The target was a DUF3168 domain-containing protein.

Target sequence: MSLPTFDTARDEIQGLFKARWDAETPAVNGGVVPRVEWQGVDAQTPPPVGAPWARVTVRHSNTPVHTLAPAGSRRFTRTGLVTVQVFTPTIDGGGLSLAEKLATIARNAYEGRGTASGIWFRNARIQEIGLDPAGWYQMNVLVEFQYDERR

Starting minibinder: SIEIIKLDDGFEIIFPSGKFVLFDEYGFVILLDDVEKERDEDGRSVYTDEDGDRVRIYYEDDELIIEIIEN

Computed backbone of the complex, before any changes:
Amino acid sequence: MSLPTFDTARDEIQGLFKARWDAETPAVNGGVVPRVEWQGVDAQTPPPVGAPWARVTVRHSNTPVHTLAPAGSRRFTRTGLVTVQVFTPTIDGGGLSLAEKLATIARNAYEGRGTASGIWFRNARIQEIGLDPAGWYQMNVLVEFQYDERR
Amino acid sequence: SIEIIKLDDGFEIIFPSGKFVLFDEYGFVILLDDVEKERDEDGRSVYTDEDGDRVRIYYEDDELIIEIIEN
Repeated sequence: MSLPTFDTARDEIQGLFKARWDAETPAVNGGVVPRVEWQGVDAQTPPPVGAPWARVTVRHSNTPVHTLAPAGSRRFTRTGLVTVQVFTPTIDGGGLSLAEKLATIARNAYEGRGTASGIWFRNARIQEIGLDPAGWYQMNVLVEFQYDERR
Repeated sequence: SIEIIKLDDGFEIIFPSGKFVLFDEYGFVILLDDVEKERDEDGRSVYTDEDGDRVRIYYEDDELIIEIIEN
């Protein structure tokens, strides 16, 4: 059995989001998958003008729990938070409705789910952030995750 | 007092209450921890903890401005 590691867990978490986002967002966004900006990727370009977009952030907590075991058999419990920031344009006054639909898709990517490697998710929820003077409406999806890492 | 902590890919504002707001490098919210977001009369974002301490965040001339609001 292949358990998650610190360096593979981010990819798995991002992969769950990407699979669901790509599959479902075209139906609510005119056939177009909104742009996703990933944590740690060079942010050379500004956000798209007049189009929805999202950013995914994975943050581990800094308080691991481990079992008492020999080296190589120790189990470290890793926990953290996934945040999906969903941004929609406000030019035509319709940004809230689209943000709700996109945030719902993002929440459903994780709610009640887990990875085959043993990452599991809880407390998936939507936090409304609201209007921003830069022209965006924002909703965040917050999801807690947990997995055990052996080393 | 209100602390502003720079991170590798964003920043954090910690209020004296211990509550906080985490922002990305563009100044958009990643996480509100018991902090209320509201808009002032100019439409700028204001973040307020349970004790009434406030910070305003906005762009001016392509620079992100973080302003501690004194009562």

All structures and binding effects here were computed, and experiments might show something different.

The first mutant was K37R. The binder's K37 lay against target I129 and hydrogen-bonded to the backbone of target L131. Taken alone, this mutation was predicted to weaken binding relative to the starting design, which remained the parent. No reliable pose emerged. Since arginine kept the charge, its broader tip may have fitted less well.

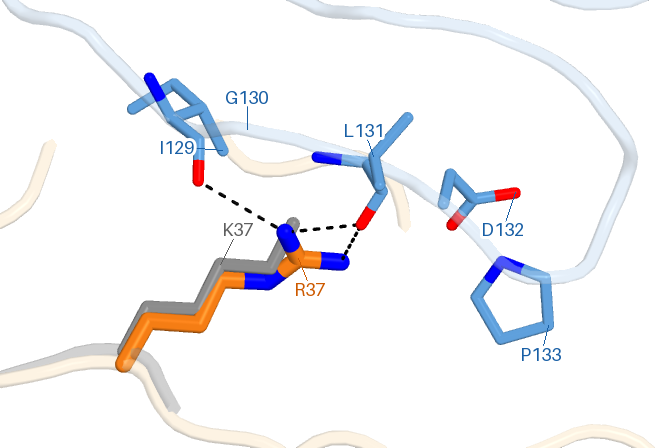
K37R near target I129 and L131, with the old side chain gray, the new one orange and target residues blue. In every panel, a dashed line is a polar contact in that particular model; a bond that most other predictions lack is treated as absent in the text.

In I30N/L32S/R39F, binder I30 had touched target T83, L32 had touched Q127 and I129, and R39 had touched L131. The backbones of I30 and L32 also hydrogen-bonded to target N140 and Q127, respectively. Together the mutations produced much weaker predicted binding. The complex could not be modelled reliably; losing two hydrophobic side chains from one strand was a plausible cause.

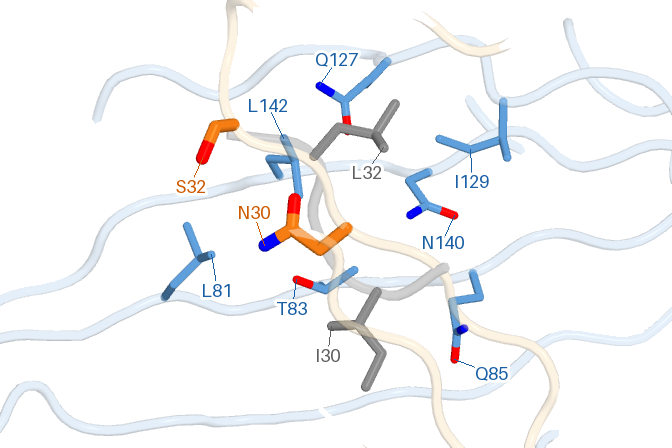
I30N/L32S overlaid on the parent's pose, near target T83, Q127, I129 and N140.

E25D/E36H changed binder E25, which formed a salt bridge with target R55, and E36, which had no persistent contact. With both in place, predicted affinity held about level, and the parent stayed. Neither new residue touched the target steadily, while binder D9 gained a salt bridge to target R59. The E25 bridge therefore looked dispensable.

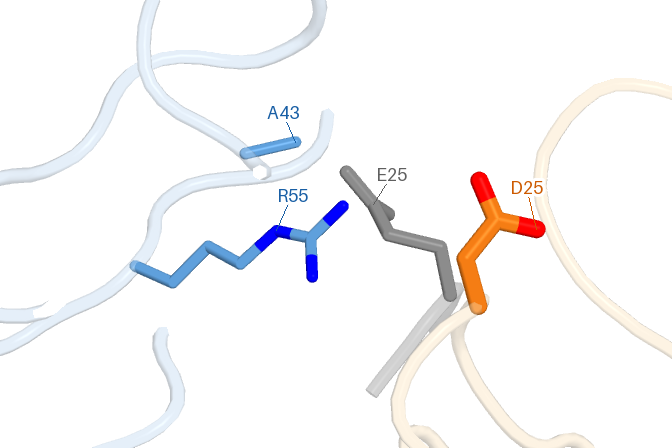
E25D beside target A43 and R55.

Next came L22D/V29H. Binder L22 rested on target R59, while V29 touched target I129 and made backbone hydrogen bonds to Q85, Q138 and N140. This mutant was expected to bind far less tightly than the parent. Its placement was uncertain. Histidine may have crowded the backbone bonds, or aspartate may have destabilized the binder's strand.

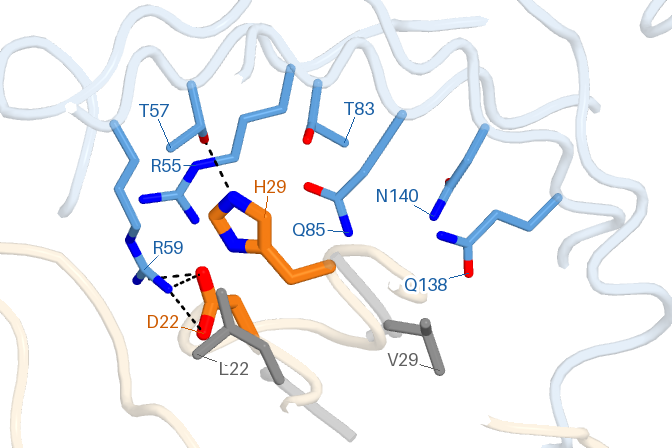
L22D/V29H with target R59, Q85, Q138 and N140.

V29T/L32S/R44V changed binder V29, with its backbone bonds, L32, which lay on target Q127 and I129, and R44, which grazed target P133. The computed result was weaker binding. There was no dependable pose, but making both nonpolar neighbors of I129 polar could have cost hydrophobic packing.

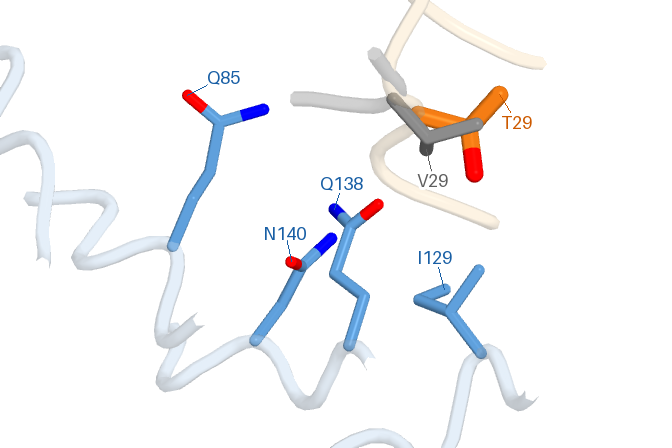
V29T near target Q85, I129, Q138 and N140.

V29P/I30L altered adjacent binder residues whose backbones both bonded to target N140, with V29 touching I129 and I30 touching T83. When these went in, predicted affinity rose, and the mutant became the parent. P29 kept valine's contacts, while L30 kept isoleucine's and also reached target T57 and Q85. Proline may have stiffened the loop in its binding shape, and leucine may have covered the target's sheet better. Elsewhere, binder D9 gained a salt bridge to target R59, and F28 lost contact with target W136.

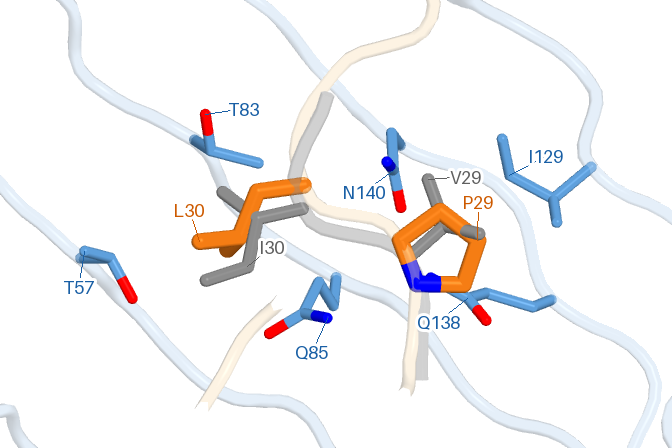
V29P/I30L among target T57, T83, Q85, I129, Q138 and N140.

E25P replaced a binder glutamate that, in this parent, had no steady target contact. On its own, it was predicted to tighten binding, and it was carried forward. P25 lay against target R55, and binder D9 switched its salt bridge from R59 to R55. Because aspartate at position 25 had made little apparent difference, the gain probably came from proline's ring, through packing or loop rigidity.

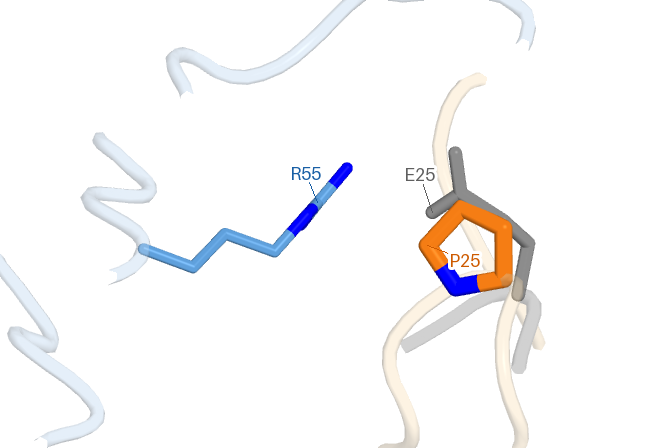
E25P beside target R55.

In E12D/F28R/R39L, binder E12 had no lasting contact, F28 had touched target P46, F87 and D132, and R39 had touched target L131. The combination gave tighter predicted binding and became the parent. D12 formed a salt bridge with target R59, which also regained binder D9 and hydrogen-bonded to the backbone of binder F23. R28 lay against target W53 and F87 and made a backbone bond to Q85, while L39 settled on target P133. Arginine often pairs well with aromatic rings, which may have offset the like charge of nearby target R55. No single mutation could be credited.

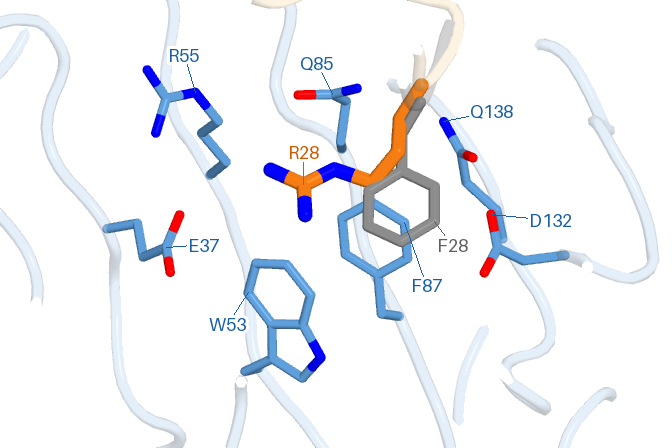
F28R among target W53, R55, Q85 and F87.

P29E/K37Y changed two binder residues touching target I129: P29, with its backbone bonds to Q85, Q138 and N140, and K37, bonded to the L131 backbone. Modelled affinity fell sharply, and the parent stayed. No trustworthy pose was found. Glutamate may have loosened the loop, and tyrosine may have been too bulky.

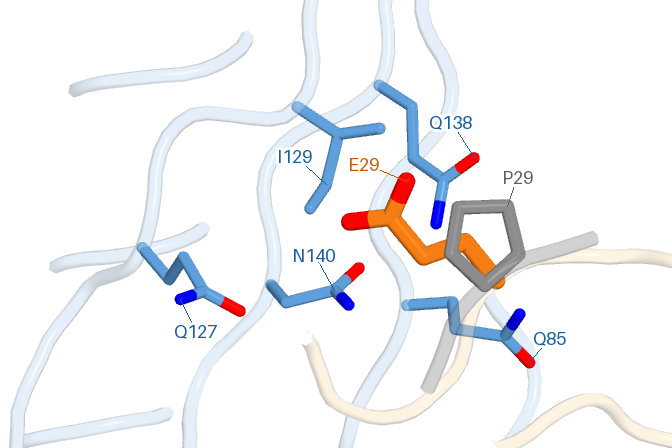
P29E overlaid on the parent's pose, near target Q85, I129, Q138 and N140.

In L22A/L30R/L39M, binder L22 had only brushed target R59 and L81, L30 had covered T57, T83 and Q85, and L39 had touched P133. This mutant was expected to bind less tightly than the parent. A22 made no steady contact, and M39 stayed on P133. R30 hydrogen-bonded to target T83 but brought a positive charge close to R59, which lost its bond to the binder's F23 backbone. Repulsion there was a likely contributor.

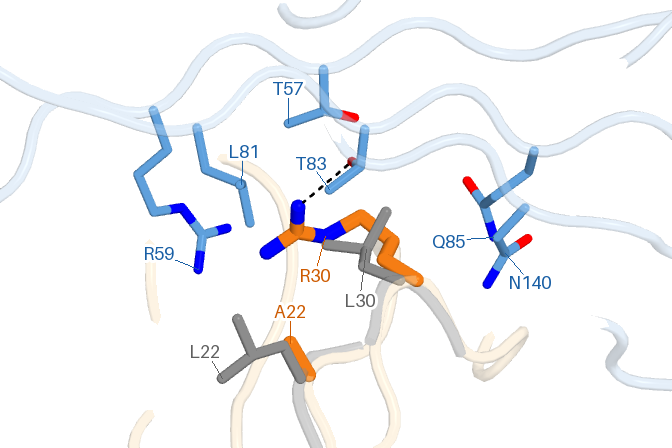
L22A/L30R near target T57, R59, L81, T83 and Q85.

F11R/L32Y replaced binder F11, which grazed target R59, and L32, which lay on Q127 and I129. The pair yielded far weaker computed binding. With no reliable pose, the cause was unclear: arginine might have repelled R59 or disturbed the binder's fold, and tyrosine might have overfilled leucine's place.

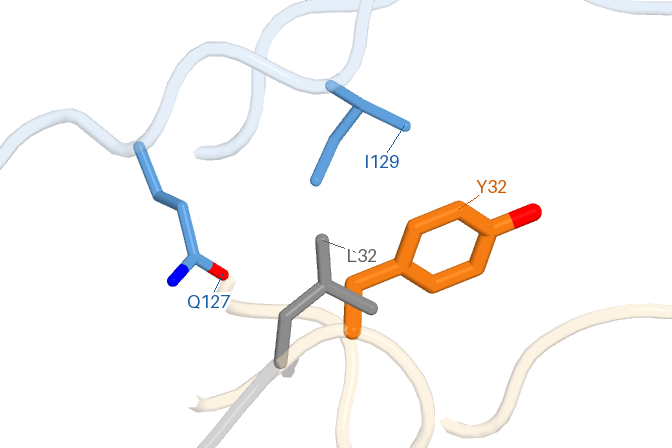
L32Y overlaid on the parent's pose, beside target Q127 and I129.

In D9L/L32Y/G43F, binder D9 had hydrogen-bonded to target Q39 and paired with R59. L32 had touched Q127 and I129, with a backbone bond to Q127, and G43 had skimmed P133. With these mutations, predicted affinity dropped steeply. L9 lay on target T57 and R59, but R59 lost its bonds to binder positions 9, 12 and 23. Y32 kept only I129, and F43 still hardly touched the target. Losing polar anchors at both R59 and Q127 probably outweighed the new packing.

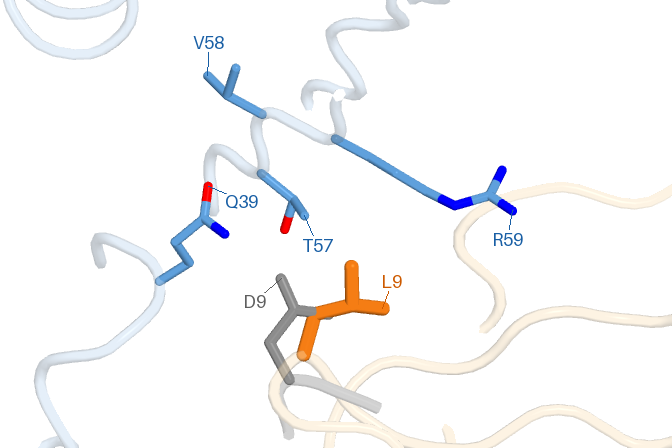
D9L near target Q39, T57 and R59.

K37P removed the binder lysine that touched target I129 and bonded to the L131 backbone. By itself, it was predicted to weaken binding. P37 only grazed I129, the L131 bond was gone, and target R59 lost its bonds to binder D9, D12 and F23. Proline lacked lysine's reach and may also have distorted the strand. With arginine also predicted to bind less well, the site seemed to favor a long, slender side chain.

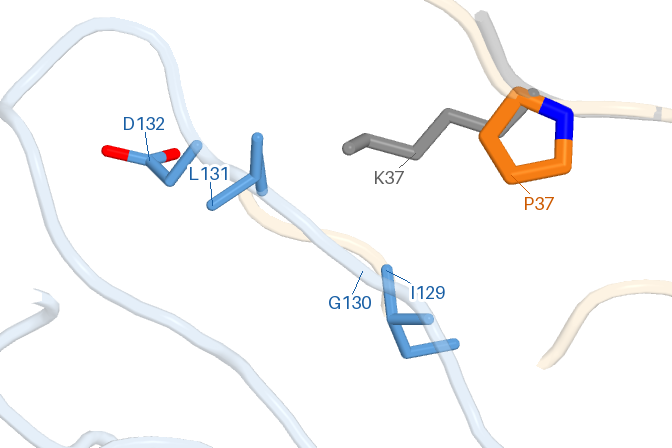
K37P beside target I129, G130 and L131.

P29V restored the starting residue where the binder's proline touched target I129 and Q138 and made backbone bonds to Q85, Q138 and N140. The reversion gave weaker predicted binding. V29 kept those bonds and the I129 contact but lost the packing on Q138, and binder D12 and F23 let go of target R59. This isolated a benefit of proline in this parent, probably from its rigidity and fit.

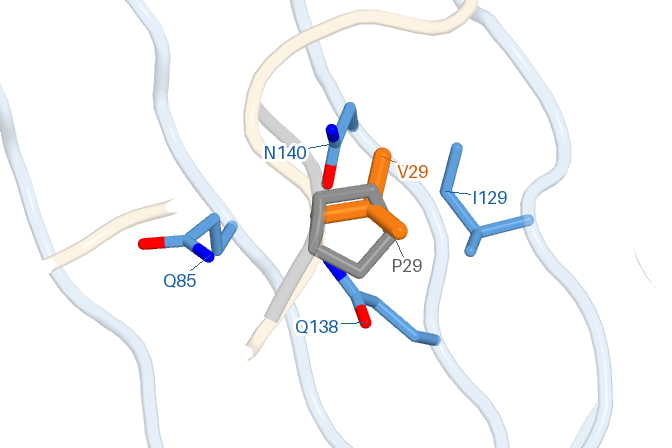
P29V among target Q85, I129, Q138 and N140.

D12E/R28E/Y47F changed binder D12, paired with target R59, R28, lying on target W53 and F87, and Y47, which had no steady contact. With all three in place, computed affinity fell heavily. E12 lost the salt bridge, and F47 stayed clear of the target. E28 kept F87 but lost W53 and the backbone bond to Q85, and it sat near the like-charged target D132. That repulsion and the loss of both salt bridges to R59 were plausible causes.

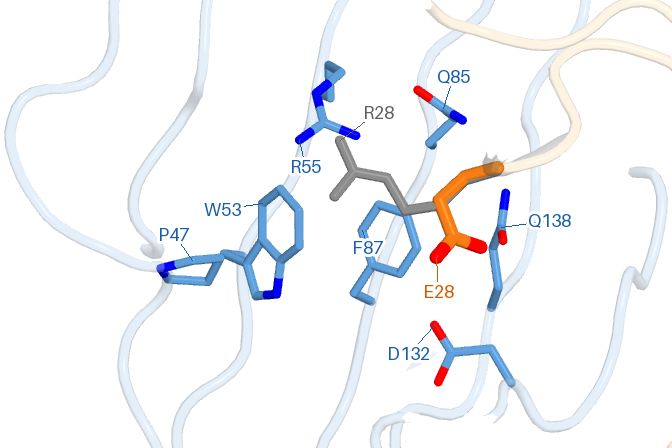
R28E among target W53, R55, F87 and D132.

In D24N/K37Q/S45D, binder D24 had touched target R55 and hydrogen-bonded to Q85, K37 had engaged I129 and L131, and S45 had brushed P133. This mutant was expected to bind much less tightly than the parent. No dependable pose emerged to explain it, though removing an acid near target R55, and trading a base for an acid near target D132, could both have hurt.

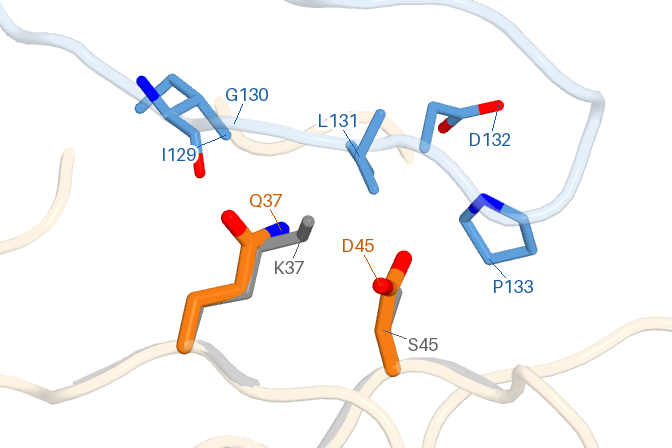
K37Q/S45D overlaid on the parent's pose, near target I129, L131, D132 and P133.

The best design was the parent carrying E12D/E25P/F28R/V29P/I30L/R39L. It had a confidently modelled interface and was predicted to bind far more tightly than the starting design.

Final minibinder: SIEIIKLDDGFDIIFPSGKFVLFDPYGRPLLLDDVEKELDEDGRSVYTDEDGDRVRIYYEDDELIIEIIEN

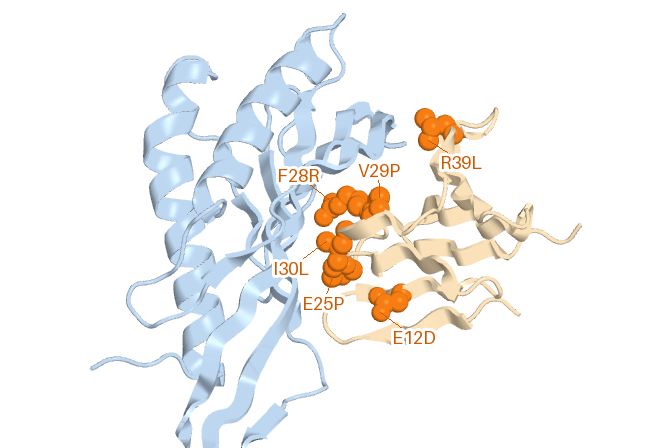
The final complex, with the target pale blue, the binder pale orange and side chains that differ from the start as orange spheres.

Overall, the predictions favored an interface built on binder positions 28 to 32, whose backbone hydrogen-bonded to target T83, Q85, Q127, Q138 and N140. They favored proline at binder position 29 and leucines at 30 and 32, with the unchanged L31 resting on target L142. Single mutations supported proline at binder positions 25 and 29 and lysine at 37, beside target I129 and L131. Evidence from combined mutations pointed to aspartates at 9 and 12 for target R59, aspartate at 24 near R55 and Q85, arginine at 28 against W53 and F87, and a nonpolar residue at 39 on P133.

The predictions disfavored arginine or proline at binder position 37. Less certainly, since these changes came in groups, they argued against polar replacements at 29 and 30, serine or tyrosine at 32, added positive charge near target R59 and added negative charge near target D132.